The starting design is a nanobody that sits against a YafO family toxin, from a type II toxin-antitoxin system, with its CDR3 along a target strand and its CDR2 against a helix.

Target sequence: MIRVSITEALKADPTARHFATLLARCLSNISTSPLLGARGGFERNRDSVAAGIEKFHVRMPGDDPWPNYAPMSRRTSNNFLVFARHFYNDEYFQILAIVSPSAHQRIDAMLPAIIELAESTFIEISDDELEALDNFTI

Starting binder sequence: QWQLVESGGGLVQAGGSLRLSCTASGFILSDYIIGWYRQTAGNEREWVAFILSNGQTSYADSVKGRFTISRDNAKNTVYLQMNSLKPEDTAVYYCAALDLSDGEISWGQGTPVTVSS

Backbone model:
Amino acid sequence: MIRVSITEALKADPTARHFATLLARCLSNISTSPLLGARGGFERNRDSVAAGIEKFHVRMPGDDPWPNYAPMSRRTSNNFLVFARHFYNDEYFQILAIVSPSAHQRIDAMLPAIIELAESTFIEISDDELEALDNFTI
Amino acid sequence: QWQLVESGGGLVQAGGSLRLSCTASGFILSDYIIGWYRQTAGNEREWVAFILSNGQTSYADSVKGRFTISRDNAKNTVYLQMNSLKPEDTAVYYCAALDLSDGEISWGQGTPVTVSS
Repeated sequence: MIRVSITEALKADPTARHFATLLARCLSNISTSPLLGARGGFERNRDSVAAGIEKFHVRMPGDDPWPNYAPMSRRTSNNFLVFARHFYNDEYFQILAIVSPSAHQRIDAMLPAIIELAESTFIEISDDELEALDNFTI
Repeated sequence: QWQLVESGGGLVQAGGSLRLSCTASGFILSDYIIGWYRQTAGNEREWVAFILSNGQTSYADSVKGRFTISRDNAKNTVYLQMNSLKPEDTAVYYCAALDLSDGEISWGQGTPVTVSS
């Protein structure tokens, strides 16, 4: 069962909480969402790859919808939902940041902080600590 | 108006110490990730140290054990204590406040640090 938590700084943010629900469903292959688009990493940043940092392109309020015929891989935006997968427990993920607007211009300066946040608080914590997080599921 | 103001830069001999300060007005620093970055001419800014909103600290490998980031919430100020300075630490040092909810970064104007051999 996929479990998605949210980093402490965003834990009460309603937008982050909504995305956690959507991310849990999407990562479980149960449903897509009109708000989640293309998924990818930050391949030019080797530390982010090593820390398992990924993004979804997302729609924010006021964004035009993607065409229904567009495959998910082509649903791009200038808003990123940034998350990490746990180092060895591939059912646990954590939302680390929402970068919107201008995500492509902002993300490179943000990544070192996001990586250090993930490494110090999430990617290597124990199974007991993972289970104690406020996890969103299907 | 949100502002970050750095101070404490200057000229110092190798092996010396400096303490940089970053004071915020218009917002509360403890609500954000606060970082120090540095930049040499012709290069991208590189991160140096972060203090997370929960108080956890992180450092670039090149400064671990020599630099310490700290926060004084009563003064709305973040410090970078730089010890055992080397000529390769010469750069303009920038304070930044990072908002994880939207990815906005508020930059200071920078304070130059020169470490002579």

Residues are numbered sequentially along each chain, not by an antibody scheme. In CDR3, the binder's L100, D102 and G103 form backbone hydrogen bonds with target I98, while the binder's L98, L100 and I105 rest on a nonpolar patch made by target L10, A97, A109 and M110. Framework W47 and the CDR2 residues F50 and L52 cover the target helix from P112 to L117.

Every structure and every shift in binding described here comes from computation, not from measurement. Each trial starts from the baseline, the best design so far.

## Trial 1: F50Y

Problem: What does one extra hydroxyl do on the binder's F50 ring?

Solution: With F50Y, predicted binding is weaker. Phenylalanine lies against target P112 and A113, whereas the tyrosine variant cannot be placed reliably. Those nonpolar side chains probably offer a buried hydroxyl no partner. F50 stays.

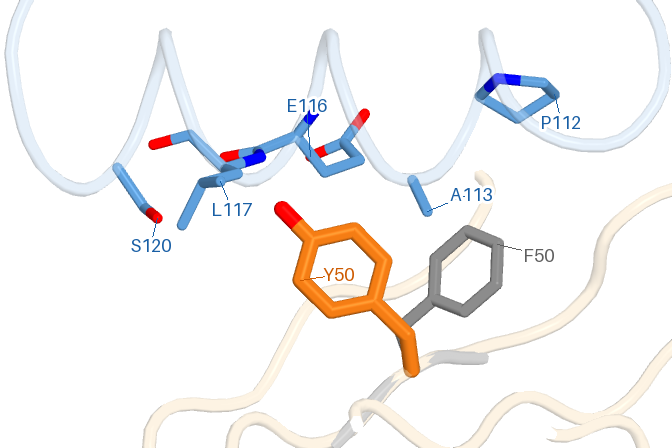
F50Y is overlaid on the baseline pose, with the old side chain gray, the new one orange, and target residues including P112 and A113 blue. Each close-up shows one of several predicted models, with close polar atoms joined by dashes; the description keeps to bonds found in a majority of the models.

## Trial 2: G103S

Problem: How does CDR3 respond when its glycine acquires a small side chain?

Solution: G103S is predicted to be very harmful, so G103 is kept. Glycine bonds to the backbone of target I98; with serine, no dependable binding arrangement emerges. A side chain may crowd this close approach or disfavor a backbone shape that glycine adopts easily.

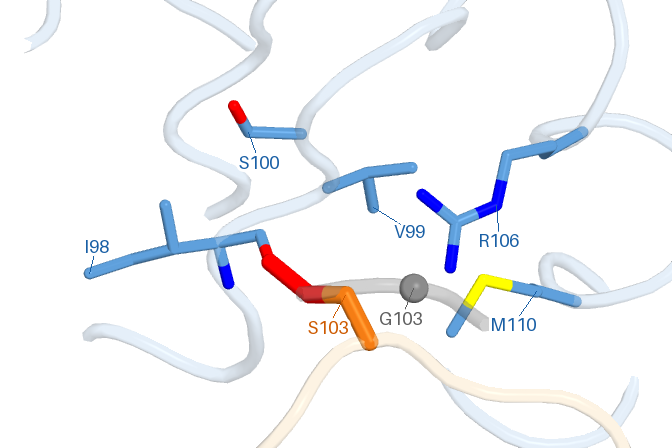
G103S is shown with target I98, V99, S100 and R106.

## Trial 3: D102S

Problem: The binder's D102 sits by target R106. What follows if neutral serine replaces it?

Solution: D102S strengthens predicted binding and enters the baseline. Both residues pair with the backbone of target I98 and S100, and both make a backbone hydrogen bond to target R106. These unchanged contacts do not explain the gain, though they show that the pairing needs no negative charge.

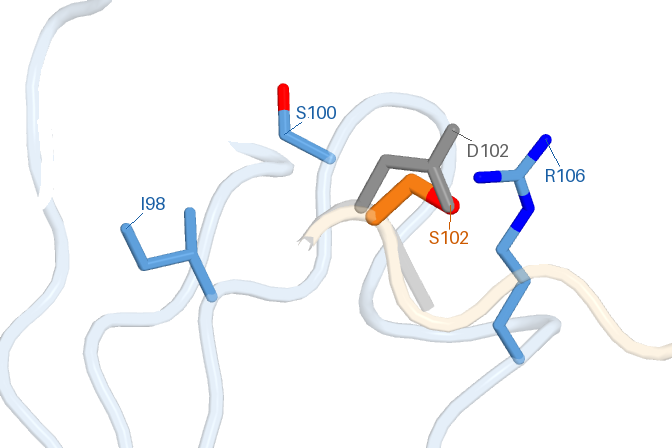
D102S appears beside target I98, S100 and R106.

## Trial 4: S53P+S58V

Problem: What happens when two CDR2 serines become proline and valine?

Solution: Predicted binding is much stronger with S53P+S58V, and both changes carry forward. V58 gives up serine's hydrogen bond to target E116 but still rests against that residue. P53 grazes target A9, where S53 has no lasting contact. Elsewhere, binder I33 gains packing with target L117, and binder Y37 loses its bond to the backbone of target A109. Proline may stiffen the loop, and valine may suit glutamate's nonpolar stem, but neither can be credited alone.

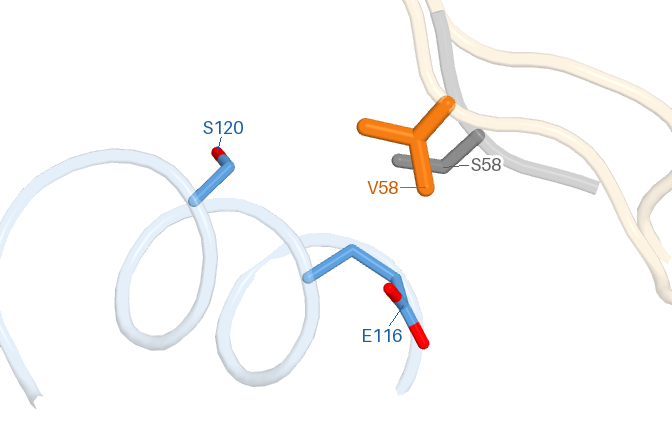
S58V is drawn with target E116 and S120.

## Trial 5: I33R+F50Y

Problem: How does tyrosine at binder position 50 fare alongside an arginine in CDR1?

Solution: I33R+F50Y makes predicted binding much weaker, and the baseline stands. I33 normally meets target A113 and L117, and F50 meets target P112 and A113; the variant has no trustworthy placement. Both changes bring polar groups to a nonpolar stretch of helix, a likely mismatch.

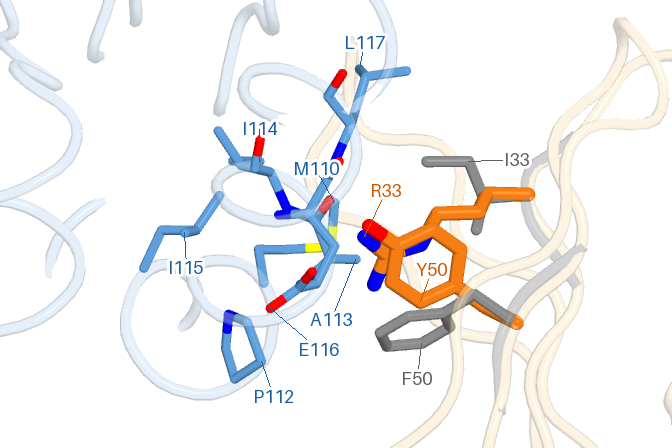
I33R+F50Y is overlaid on the baseline pose near target P112, A113 and L117.

## Trial 6: N54G+S102R

Problem: Suppose CDR2 sheds a side chain while CDR3 gains a long, charged one. Which way does the prediction move?

Solution: N54G+S102R is predicted to be very harmful and is dropped. G54 loses a faint touch on target T121. R102 keeps the backbone bond to target S100 but loses those to target I98 and R106, and binder I33 leaves target L117. Repulsion from target R106 could disturb the pairing, although the glycine may contribute too.

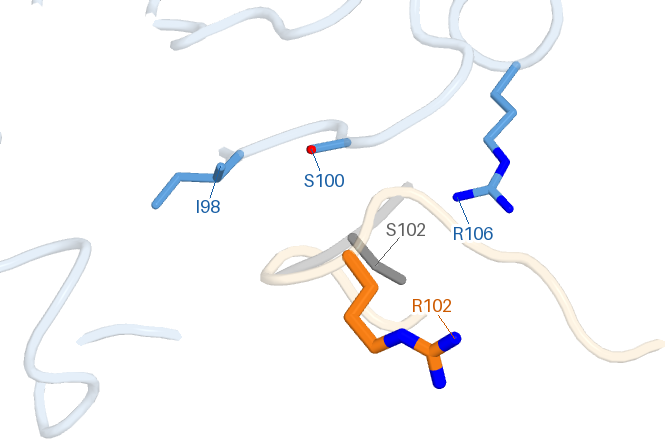
S102R is shown with target I98, S100 and R106.

## Trial 7: L52S+L98Y

Problem: What comes of shrinking one binder leucine and enlarging another?

Solution: Predicted binding is far weaker for L52S+L98Y, so neither change is kept. L52 covers target L117 and L98 covers target M110, while the variant's position is uncertain. Serine may leave a gap, or tyrosine may crowd the methionine; the trial cannot separate the two.

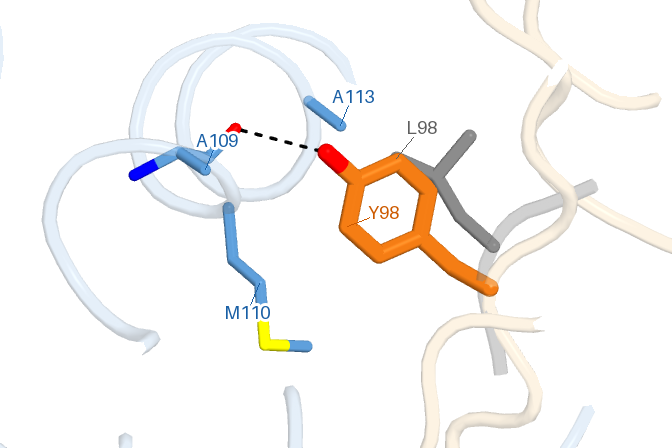
L98Y appears with target A109, M110 and A113.

## Trial 8: L100I

Problem: Leucine and isoleucine have the same atoms. What does exchanging them do in CDR3?

Solution: L100I greatly weakens predicted binding, and leucine stays. Binder L100 fits against target L10 and A97 while its backbone bonds to target I98. The isoleucine variant yields no convincing complex. Branching next to the backbone may make it hard to satisfy the packing and the hydrogen bond together.

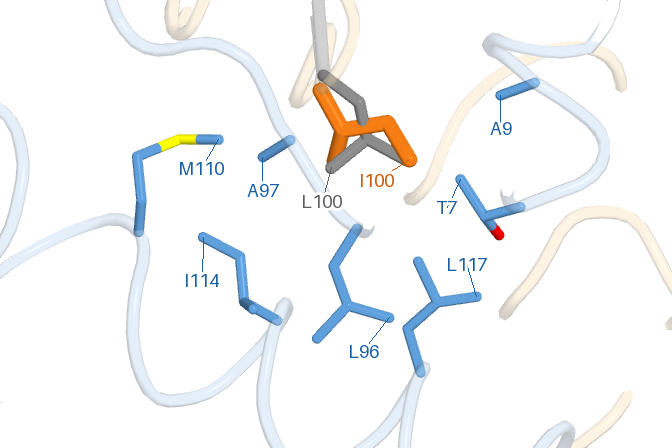
L100I is drawn among target L96, A97, M110 and I114.

## Trial 9: I105L

Problem: And what about the reverse exchange, farther along CDR3?

Solution: I105L is predicted to be very harmful and is set aside. Isoleucine sits firmly on target A109 and M110, whereas leucine only brushes target R106 and A109. Binder I33 and W47 lose their packing with target L117 and E116, respectively, although binder Y37 gains a bond to target A109 and binder L52 reaches target E116. The altered branching appears to loosen the local fit and shift the wider interface.

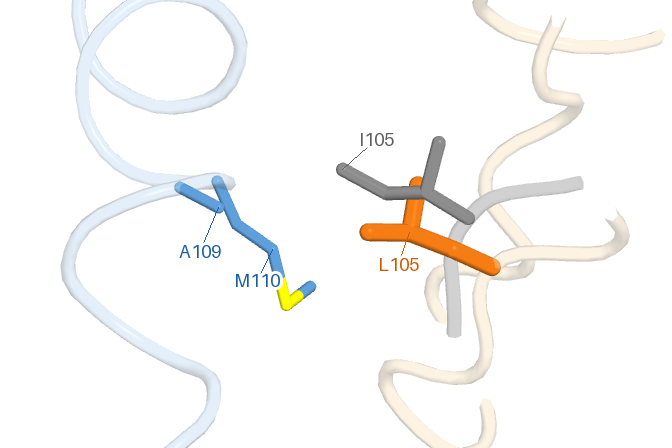
I105L is shown beside target A109 and M110.

## Trial 10: D31N+I33R

Problem: What if CDR1 loses a negative charge and gains a positive one?

Solution: With D31N+I33R, predicted binding is much weaker, and the baseline holds. D31 only skims target A9, while I33 lies on target A113 and L117; the variant cannot be positioned with confidence. Both trials containing I33R fare badly, suggesting that a long, charged side chain fits poorly here, though neither tests it alone.

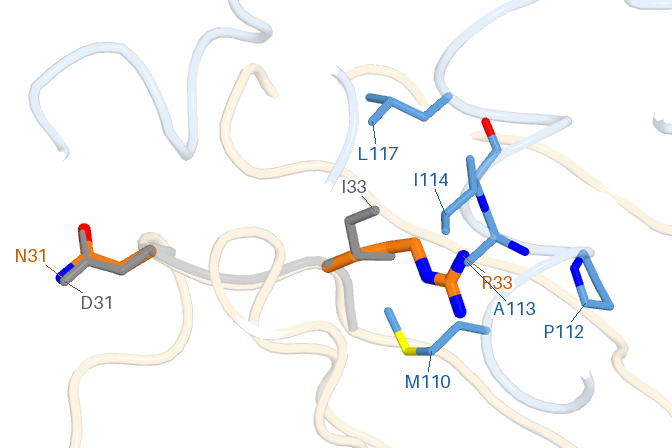
D31N+I33R is overlaid on the baseline pose near target M110, A113 and L117.

## Trial 11: L52Y

Problem: How does a tyrosine fare in place of the CDR2 leucine facing target L117?

Solution: L52Y is predicted to be helpful and joins the baseline. Tyrosine preserves the packing with target L117 and adds hydrogen bonds to the backbone of target A113 and L117. Binder Y37 and Q56 gain bonds to target A109 and S120, respectively, while binder I33 loses its packing with target L117. The ring plausibly does leucine's job while delivering a hydroxyl to available partners.

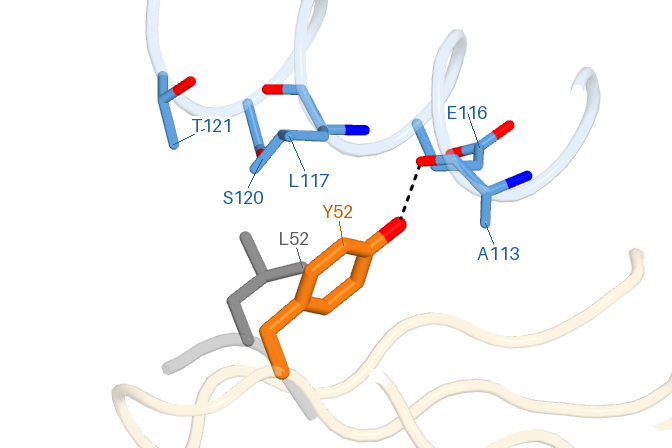
L52Y appears with target A113, E116, L117 and S120.

## Trial 12: Y52E+E104Y

Problem: What results when a CDR2 tyrosine and a CDR3 glutamate trade identities?

Solution: Y52E+E104Y leaves predicted binding far weaker and is not kept. E52 still meets target L117 but lacks tyrosine's bonds to the helix backbone. Y104, like E104, grazes target R106, adding only a light touch on target M110. Binder I33 shifts from target A113 to A9 and L117, binder P53 settles on target A9, and binder Y37 and W47 lose contacts with target A109 and P112. The lost hydrogen bonds are a plausible cause, though neither change is isolated.

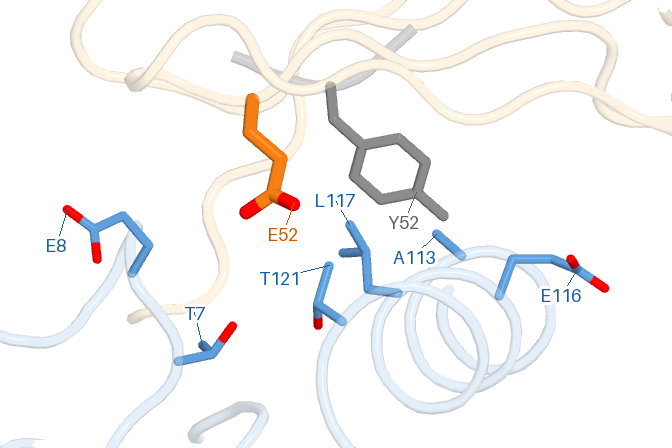
Y52E is drawn with target A113, E116 and L117.

## Trial 13: S101D

Problem: Binder S101 makes only light contact with the target. What does aspartate do there?

Solution: S101D is predicted to be very harmful, so serine remains. It brushes target L10, D13 and I98, and the aspartate variant has no reliable placement. The new charge may be repelled by target D13 or be costly to bury beside nonpolar side chains.

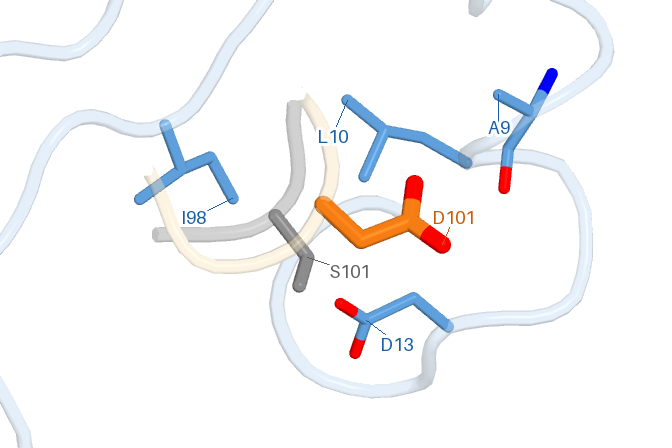
S101D is shown with target A9, L10, D13 and I98.

## Trial 14: V58L+L100F

Problem: How do larger nonpolar side chains fare at two of the binder's packing positions?

Solution: Predicted binding falls sharply with V58L+L100F, and the baseline is unchanged. V58 rests on target E116 and L100 on target L10 and A97, but the enlarged pair gives no credible complex. Phenylalanine may be the wrong shape for the leucine's site, though V58L could share responsibility.

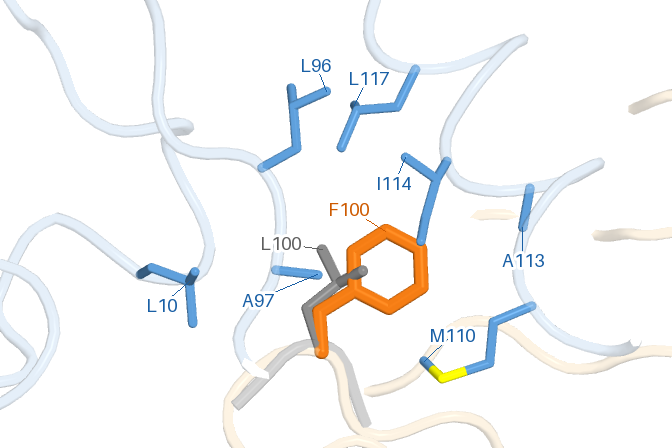
L100F appears among target L10, A97, M110 and I114.

## Trial 15: Q56N+L100M

Problem: What about a shorter amide in CDR2 together with a flexible methionine in CDR3?

Solution: Q56N+L100M gives much weaker predicted binding and is discarded. N56 loses glutamine's hydrogen bond to target S120 and finds no stable replacement. M100 keeps the backbone bond to target I98 and the packing with target L10, but exchanges target A97 for I114. Shorter reach, altered packing or both may account for the loss.

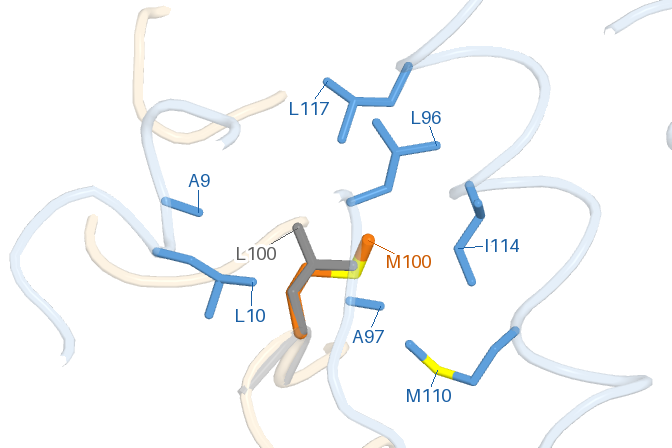
L100M is drawn with target L10, A97 and I114.

## Trial 16: Q56L

Problem: What happens when the binder's polar Q56 becomes leucine?

Solution: Predicted binding is stronger with Q56L, which carries forward. Leucine lies against target S120 instead of hydrogen bonding to it, and binder Y37 loses its bond to the backbone of target A109. A hydrogen bond that competes with water can be worth little, so nonpolar contact at a similar reach may be the better trade.

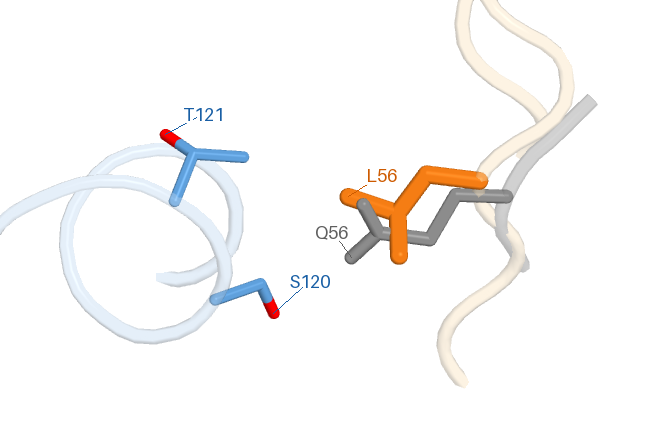
Q56L is shown beside target S120 and T121.

## Trial 17: F50V

Problem: What does a compact valine do in place of the binder's F50?

Solution: F50V is predicted to be very harmful, and phenylalanine stays. The ring spans target P112 and A113, whereas the valine variant finds no well-defined position. Valine is probably too short to cover that surface. Together with F50Y, this suggests that both size and nonpolar character matter here.

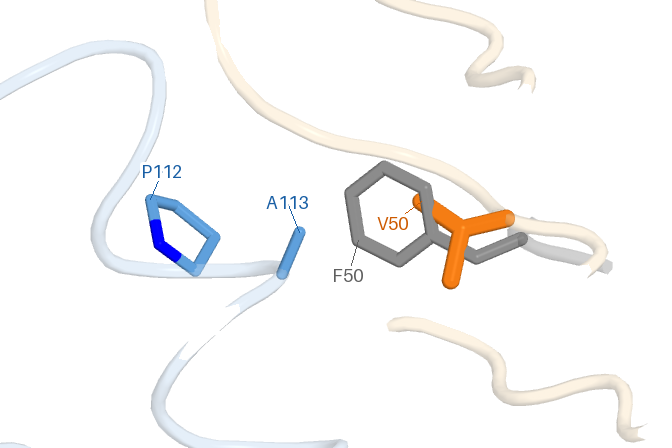
F50V appears with target P112 and A113.

## The final design and what the target wants

The best design of the series is the start plus L52Y+S53P+Q56L+S58V+D102S. Its predicted binding is much stronger than the start's, and its interface is modelled with confidence.

Final binder sequence: QWQLVESGGGLVQAGGSLRLSCTASGFILSDYIIGWYRQTAGNEREWVAFIYPNGLTVYADSVKGRFTISRDNAKNTVYLQMNSLKPEDTAVYYCAALDLSSGEISWGQGTPVTVSS

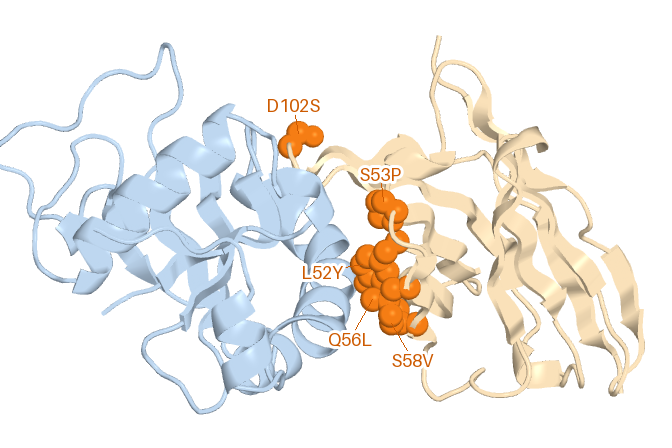
The whole final complex shows the target in pale blue, the binder in pale orange, and the side chains that differ from the start as orange spheres.

Along the target strand, the predictions favor a CDR3 that pairs its backbone with target I98 and S100, using small, uncharged residues: binder S101, S102 and G103. Around that pairing they favor aliphatic side chains of particular shapes, with binder L100 on target L10 and A97, binder L98 on target M110, and binder I105 on target A109 and M110.

On the target helix from P112 to S120, they favor a largely nonpolar cover from binder I33, W47, F50, L56 and V58, the last introduced together with P53. Binder position 52 does best with tyrosine, which both packs and bonds to the helix backbone.

The predictions argue against a negative charge at binder position 101, serine at 103, a hydroxyl or a small side chain at 50, and swapping leucine and isoleucine at 100 or 105. Arginine at 33 or 102 also looks unfavorable, though that evidence comes only from combined changes.